Recognition of human C2orf76 by an antibody Fv

A protein surface that mixes exposed hydrocarbon with polar groups poses a double problem: a partner has to cover the nonpolar side chains while compensating the neighbouring amides and charges for the water they lose. The site on human UPF0538 protein C2orf76 considered here was of this kind. It was mostly helical, bordered by strand and loop, and its aliphatic and aromatic residues lay among acids, bases and amides.

Target sequence: MAPGEVTITVRLIRSFEHRNFKPVVYHGVNLDQTVKEFIVFLKQDIPLRTNLPPPFRNYKYDALKIIHQAHKSKTNELVLSLEDDERLLLKEDSTLKAAGIASETEIAFFCEEDYKNYKANPISSW

Starting antibody Fv: VH: QVQLVQSGAEVKKPGASVKVSCKASGYTFTVFIMHWVRQAPGQGLEWMGYIFAQFGITKYNEKFRGKATMTSDTSASTAYMELSSLRSDDTAVYYCARPDEEGIAFDYWGQGTTVTVSS VL: DIVMTQSPSTLSASVGDRVTITCKASQDVDHQFAWYQQKPGKAPKLLISDADKLESGVPSRFSGSGSGTEFTLTISSLQPDDFATYFCQQTFNLPYTFGQGTKLEIK

Structure prediction before any mutation:
Amino acid sequence: MAPGEVTITVRLIRSFEHRNFKPVVYHGVNLDQTVKEFIVFLKQDIPLRTNLPPPFRNYKYDALKIIHQAHKSKTNELVLSLEDDERLLLKEDSTLKAAGIASETEIAFFCEEDYKNYKANPISSW
Amino acid sequence: QVQLVQSGAEVKKPGASVKVSCKASGYTFTVFIMHWVRQAPGQGLEWMGYIFAQFGITKYNEKFRGKATMTSDTSASTAYMELSSLRSDDTAVYYCARPDEEGIAFDYWGQGTTVTVSS
Amino acid sequence: DIVMTQSPSTLSASVGDRVTITCKASQDVDHQFAWYQQKPGKAPKLLISDADKLESGVPSRFSGSGSGTEFTLTISSLQPDDFATYFCQQTFNLPYTFGQGTKLEIK
């Protein structure tokens, strides 16, 4: 395998409000590709995954953000921080490596408009 | 500028096999799925399957499972489709096609490769 | 398999006419739907993606509408260059399927 290939988890987010998430694991991800190229790949792969319910397969994902634990408690299931977008939102012209993606990284894939709307009026269920 | 250039026309006898190539340029080959579509003379379009070269994933329309084999050479940015045990009803034009970035439609097509199977 | 049924199979019209081609899906395909034009000896050309998004370089006289199970392609003012065969396609579920085609003949 090429030395720049890793395994990562992409967490599909259909709803921040309802915490409607589904993880997908990708093996052999080439870190030298750009974020834009990876987004295009995900957009083609996700609709073809028969194990995903149709609502997850057909949702219009367009943005990636690194998931970090905000706290080391049982509440660490808060998967996506609403903070630090400048650092954690992946910029399309960066390589995955330059964006900080490494082996065992988890990243969220979501609709940016939904994220912005949720940030403006968060309805916490936790 | 995206281009898909296919290999030339083939005339084959029943029982032979044929391997059609589709060379991609103007984009990163491994980022997009490559689809194959057949069109028998005077007929409509039939989706045959796809290859996703980055992961070595193929999916076939069940109608063509065992008939078609899809492969790729990522270093040459080329997709291949091999048809085995050719019969006269395999006579058709075979197209490669690339989906758009959203995966909803095929926005680039090869020029087509005519395969004629006759005794 | 999702069956895509086009109507009519053949359509004759004059230059300047408004024409409509319909395509019905045997089950809901949301907006995962496209229209193609094919001229003799040529590869299909994408006209409409996502049911209603006009492709770059396609004349504005072409438009698409519909969602779910019923879709239409409209040519608002038919030109001589528009005689061709038109195909619909769903990309909602594998296997992807095409309609049987509509041959548009210009009188």

All structures and changes in binding described here were predicted by computation, and none was measured at the bench. Antibody residues carry the prefix H: for the heavy chain or L: for the light chain, and target residues have no prefix. Numbering is sequential along each chain and follows no antibody convention. Each mutant was made from and compared with the template, meaning the best design up to that point.

Mutant 1. H:T28E, in CDR-H1, left the modelled interaction about as strong as before. The threonine had hydrogen-bonded to E37, whereas the glutamate set a negative charge beside that acid. New packing elsewhere, on Q44, P47 and L48, may have offset both the repulsion and the loss of light-chain contacts with R57 and N58. The starting design remained the template.

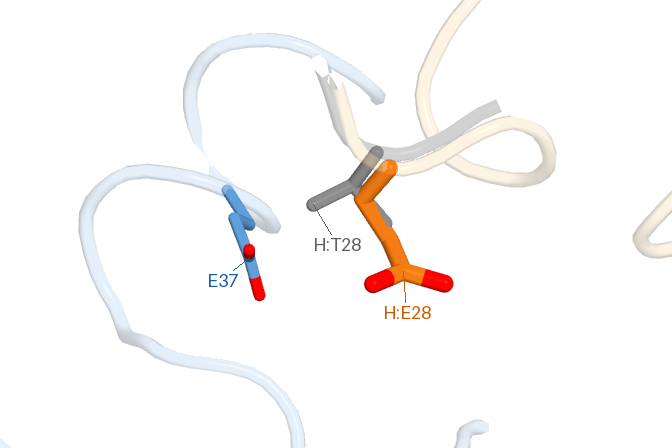
H:T28E beside E37, with the old side chain in gray, the new one in orange and the target residue in blue. Each close-up shows one of several predicted models, with close polar atoms joined by dashes; the description keeps to bonds found in a majority of the models.

Mutant 2. H:F32K, also in CDR-H1, was predicted to weaken binding greatly. The phenyl ring had rested against V40 and Q44 on the helical face of the target. The lysine mutant could not be placed reliably, so its contacts were unknown, but a charged group was probably a poor replacement for a ring covering valine. Phenylalanine was retained.

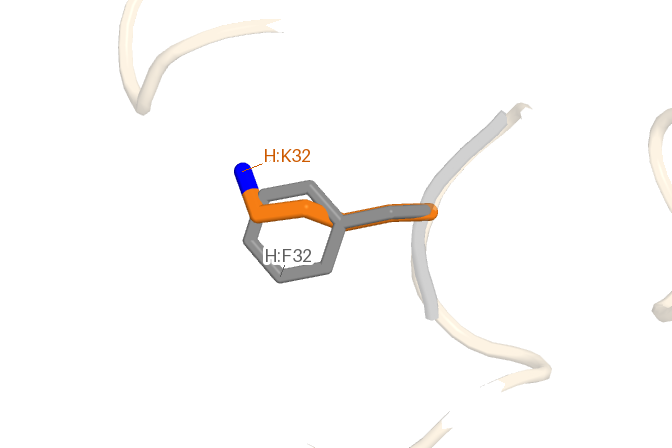
H:F32K, with the old binder laid onto the new pose and no target residue near enough to draw.

Mutant 3. With H:Q54R in CDR-H2, predicted binding hardly changed. The glutamine had only grazed N30, Q33 and F41, while the longer arginine lay against the F41 ring. H:V31 also gained contact with F41 but lost its packing on E37. The additional coverage of the ring brought no net advantage, and the substitution was set aside.

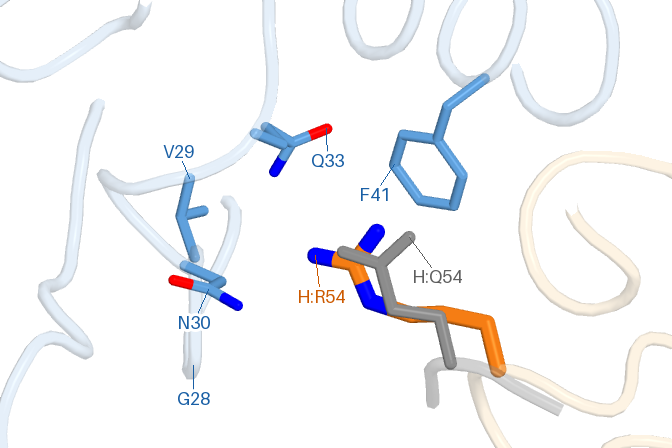
H:Q54R with target residues G28, V29, N30, Q33 and F41.

Mutant 4. The CDR-H3 substitution H:E101A made little difference to the modelled interaction. Alanine gave up the salt bridge to K36 but still packed against V40. Ion pairs on a surface often barely repay the cost of desolvating their charges, which could explain why this one was dispensable. The template was unchanged.

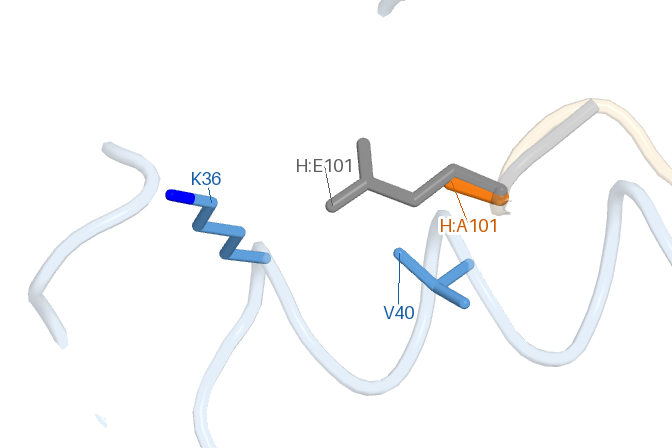
H:E101A with target residues K36 and V40.

Mutant 5. H:F32M was predicted neither to strengthen nor to weaken binding appreciably. Methionine kept the ring's contact with Q44 but not that with V40, and the backbone hydrogen bond from H:I33 to Q44 was among other losses. CDR-H2 meanwhile gained contacts with G28, V29 and Q33. A flexible, uncharged side chain apparently permitted a compensating adjustment, but it was not adopted.

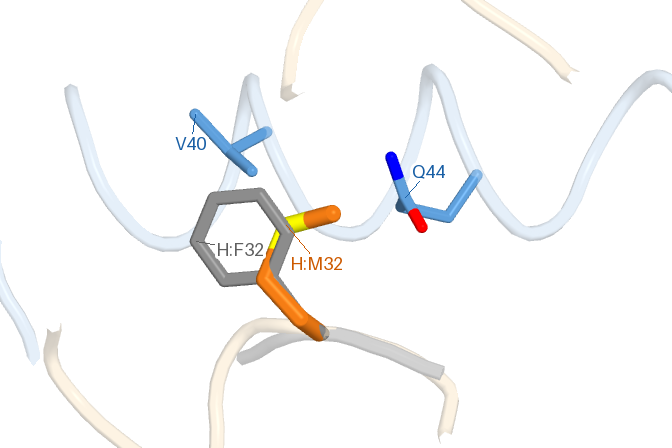
H:F32M with target residues V40 and Q44.

Mutant 6. With L:Y96W in CDR-L3, the modelled interaction got stronger. Tyrosine had scarcely reached L48, whereas tryptophan packed against it, and H:P99 gained contact with Q44. The larger indole probably improved the nonpolar enclosure that H:Y50 and L:L94 already provided for this target leucine. This mutant became the template.

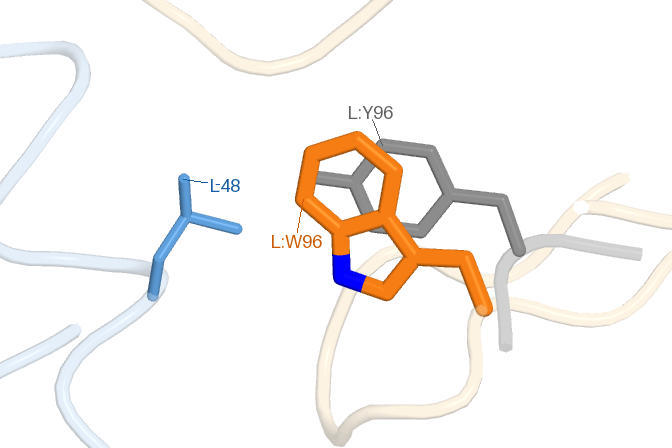
L:Y96W with target residue L48.

Mutant 7. H:E101D left predicted binding essentially where it was. In the new template the glutamate made only glancing contact with K36, V40 and K43, and the shorter aspartate merely brushed V40 and K43. There was apparently little to lose by shortening a side chain so loosely engaged. Glutamate stayed.

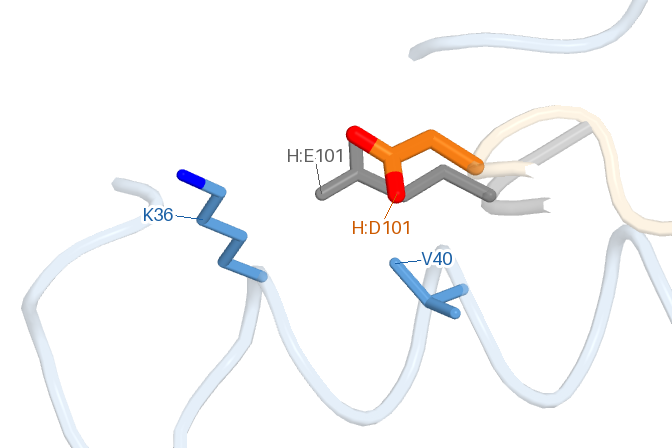
H:E101D with target residues K36 and V40.

Mutant 8. After H:I33Y in CDR-H1, the modelled interaction was of similar strength. Isoleucine had packed on Q44 and bonded to it through the backbone. Tyrosine spread across Q44, D45 and L48 and hydrogen-bonded to D45, but the backbone bonds to Q44 from this position and from H:V31 disappeared. The broader contact seemed only to balance these losses, so the template stood.

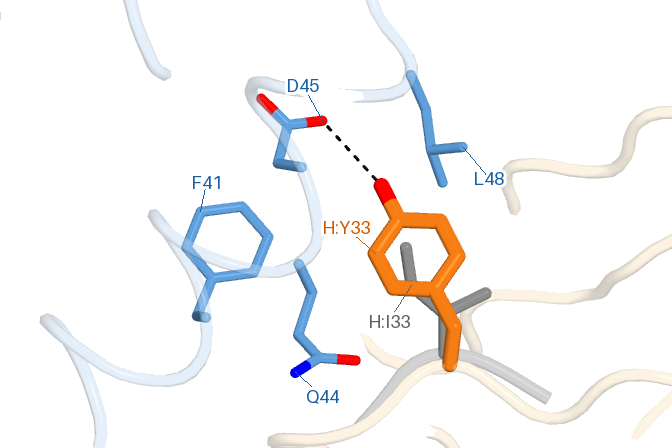
H:I33Y with target residues F41, Q44, D45 and L48.

Mutant 9. L:N93Y, in CDR-L3, had no clear effect on predicted binding. The asparagine's hydrogen bond to R57 was lost, and the tyrosine only skimmed P54 and R57. Neighbouring L:F92 came to lie against the arginine, perhaps making up the difference. The substitution was not carried forward.

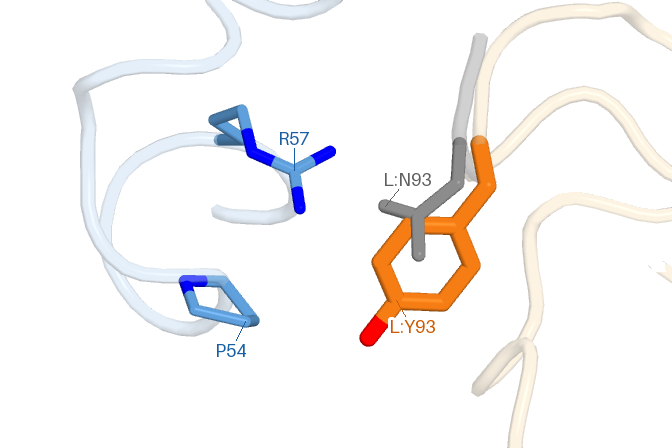
L:N93Y with target residues P54 and R57.

Mutant 10. Under H:E101L, the modelled interaction held steady. Like the glutamate before it, leucine stayed at the margin of V40 and K43. Added hydrocarbon generally helps only when it is buried against a partner, and this side chain seemed to find little to cover. The template again kept its glutamate.

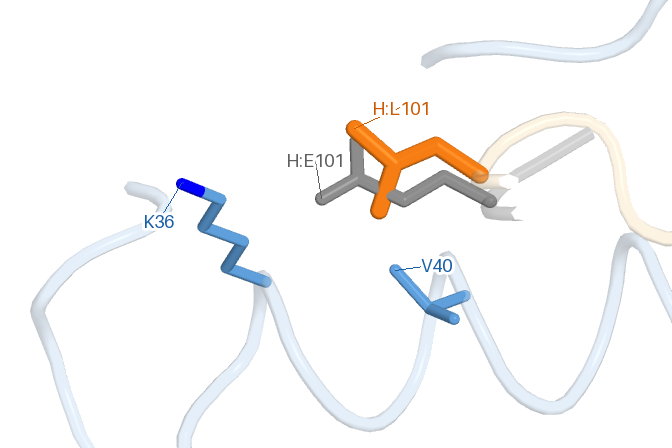
H:E101L with target residues K36 and V40.

Mutant 11. H:I33T was predicted to strengthen binding. Threonine preserved the backbone hydrogen bond to Q44 and replaced isoleucine's packing with a side-chain hydrogen bond to the same residue. Q44 also exchanged a backbone partner, H:V31, for H:D100 and gained cover from H:F52. A small hydroxyl-bearing residue probably satisfied the enclosed amide better than isoleucine or the bulky tyrosine had. The substitution joined L:Y96W in the template.

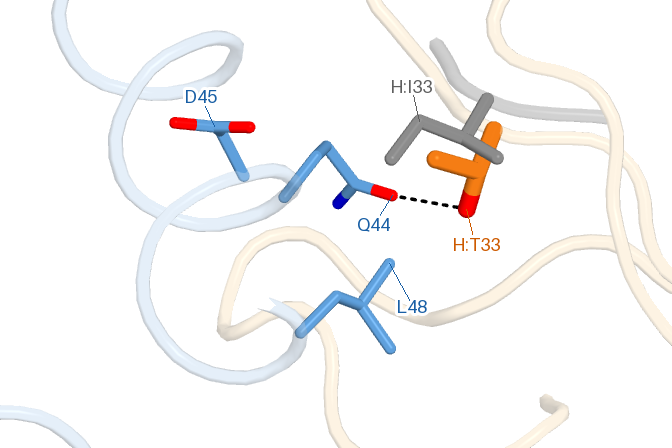
H:I33T with target residues Q44, D45 and L48.

Mutant 12. The CDR-H1 substitution H:T30F produced no appreciable shift in predicted binding. Threonine had been in faint contact with F41, while phenylalanine settled against Q33 in a target loop. Elsewhere H:Q54 gained a hydrogen bond to the N30 backbone, and the salt bridge from H:E101 to K36, present again in this template, was lost. A ring on this polar edge seemed to offer little, and it was not kept.

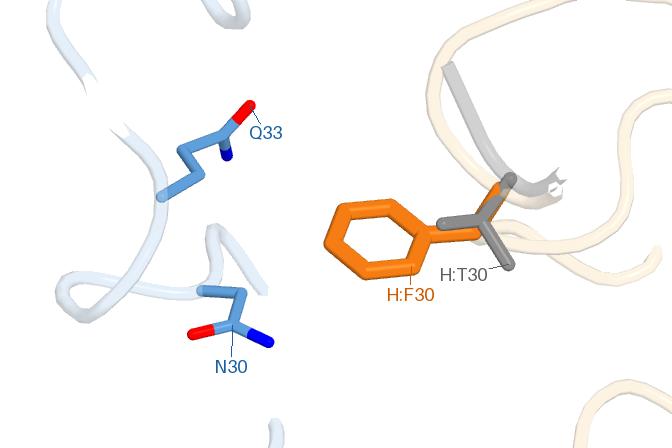
H:T30F with target residues N30 and Q33.

Mutant 13. With H:F55A in CDR-H2, the modelled interaction got slightly stronger. The ring had contacted Y26 and F41, and alanine retained only F41. Adjacent H:Q54, however, formed hydrogen bonds to Q33 and the backbone of N30. Removing bulk may have let the loop sit better against this polar edge. The substitution was added to the template.

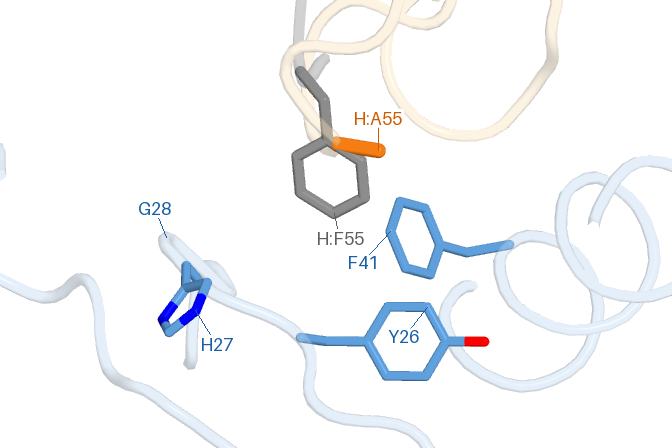
H:F55A with target residues Y26, H27, G28 and F41.

Mutant 14. L:N93D was predicted to leave binding much the same. The neutral hydrogen bond to R57 became a salt bridge, with no other contacts changing. The added attraction was plausibly cancelled by the greater cost of stripping water from a carboxylate. Asparagine was retained.

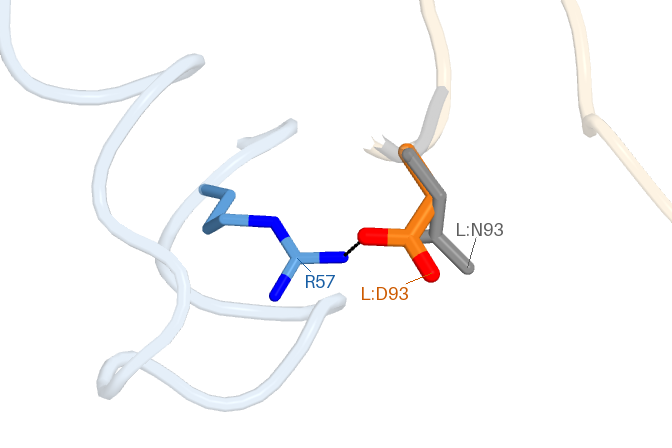
L:N93D with target residue R57.

Mutant 15. H:E102D, in CDR-H3, scarcely altered the strength of the modelled interaction. Glutamate had both packed along K43 and paired with its charge. Aspartate formed salt bridges with K43 and K60 but lost the packing, and contacts from H:Q54 to N30 and H:P99 to Q44 also lapsed. The exchange appeared roughly even, and the template did not change.

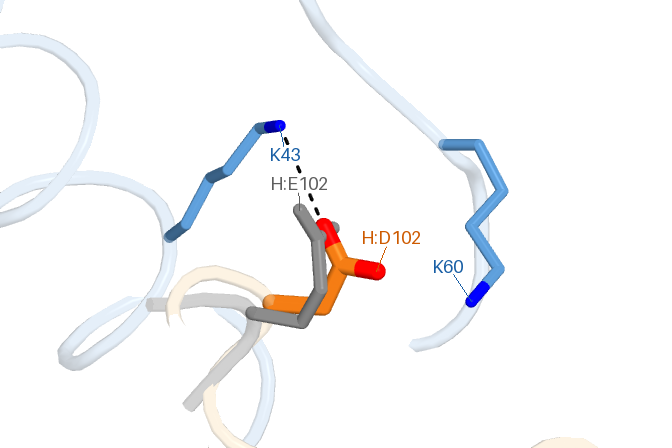
H:E102D with target residues K43 and K60.

Mutant 16. With H:E102Q, predicted binding stayed close to that of the template. Glutamine held K43 by a hydrogen bond in place of the salt bridge and packing. Taken with the aspartate mutant, this suggested that a polar partner for the lysine sufficed, whether charged or neutral. The substitution was not adopted.

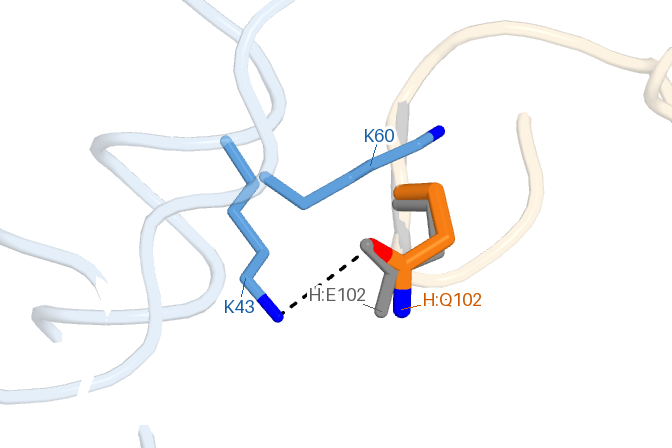
H:E102Q with target residues K43 and K60.

Mutant 17. H:F32L made the modelled interaction much weaker. Leucine still touched V40 and Q44, as phenylalanine had, so the local contacts did not explain the size of the effect. Elsewhere H:Q54 lost its bonds to N30 and Q33, and H:P99 left Q44. Branched leucine may have fitted less well than a flat ring or flexible methionine, although methionine had been tested on an earlier template. Phenylalanine stayed.

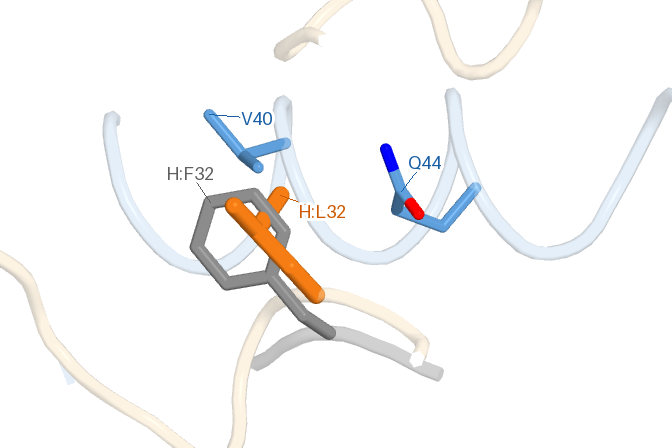
H:F32L with target residues V40 and Q44.

Mutant 18. H:T30D had little effect on predicted binding. Aspartate, like threonine, lay only at the fringe of F41, and the remaining contacts were undisturbed. Tolerance of both an acid and an aromatic ring suggested that this position was peripheral to recognition. The template kept threonine.

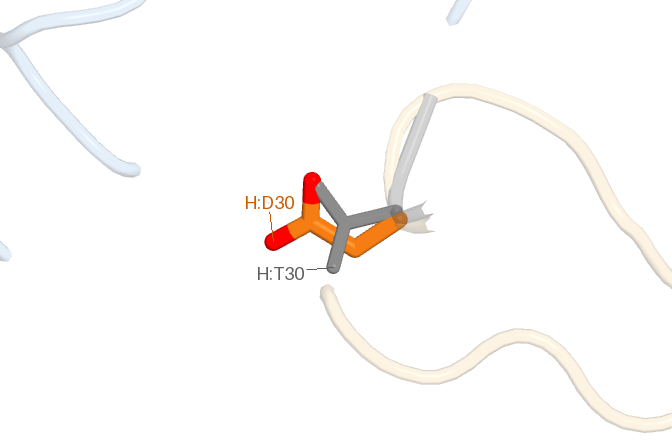
H:T30D, with no target residue near enough to draw.

Mutant 19. L:L94F, in CDR-L3, was predicted to weaken binding. Leucine had fitted against both L48 and T50, whereas phenylalanine contacted only L48. Despite some gains elsewhere, H:V31 lost its packing on V40, H:P99 its packing on Q44, and H:Q54 its bond to N30. The larger, rigid ring may have disturbed the seating of the Fv, and leucine was retained.

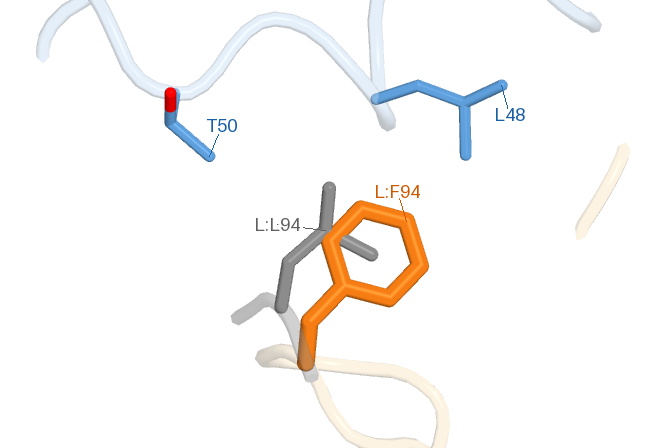
L:L94F with target residues L48 and T50.

The best design overall was mutant 13, which combined L:Y96W, H:I33T and H:F55A. Its modelled interaction was far stronger than that of the starting Fv, and its interface was predicted with confidence.

Final sequence: VH: QVQLVQSGAEVKKPGASVKVSCKASGYTFTVFTMHWVRQAPGQGLEWMGYIFAQAGITKYNEKFRGKATMTSDTSASTAYMELSSLRSDDTAVYYCARPDEEGIAFDYWGQGTTVTVSS VL: DIVMTQSPSTLSASVGDRVTITCKASQDVDHQFAWYQQKPGKAPKLLISDADKLESGVPSRFSGSGSGTEFTLTISSLQPDDFATYFCQQTFNLPWTFGQGTKLEIK

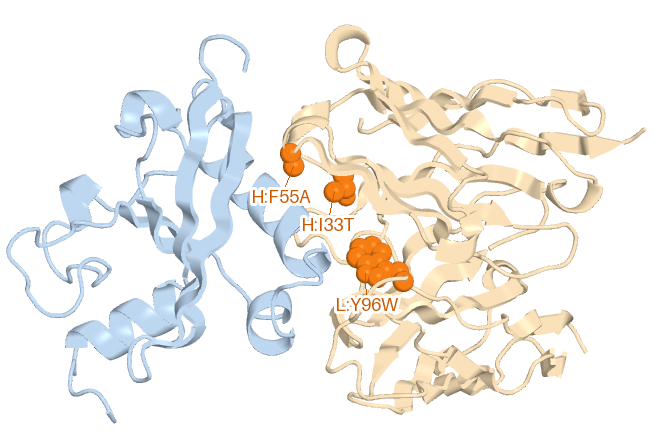
The whole final complex, with the target in pale blue, the binder in pale orange and the side chains of H:T33, H:A55 and L:W96 as orange spheres.

The predictions favored a binder organized around Q44 and the nonpolar helical residues V40, F41 and L48. Q44 was best served by a small hydrogen-bonding side chain, H:T33, together with backbone partners and cover from H:F32, H:F52 and H:P99. L48 favored a broad aromatic ring at L:W96 alongside the aliphatic L:L94, with H:H35 and H:Y50 also lining the enclosure. Beside F41, the small H:A55 was slightly preferred to a ring, with H:Q54 bonding to the adjacent polar edge.

The substitutions to avoid, according to the predictions, were lysine or leucine in place of H:F32, where methionine was tolerated, and phenylalanine in place of L:L94. Changes to the partners of K36, E37, K43 and R57 made little difference when tried singly, and additional salt bridges brought no predicted gain. The models favored close matching of shape and hydrogen bonding at the centre of this site over added charge or bulk at its rim.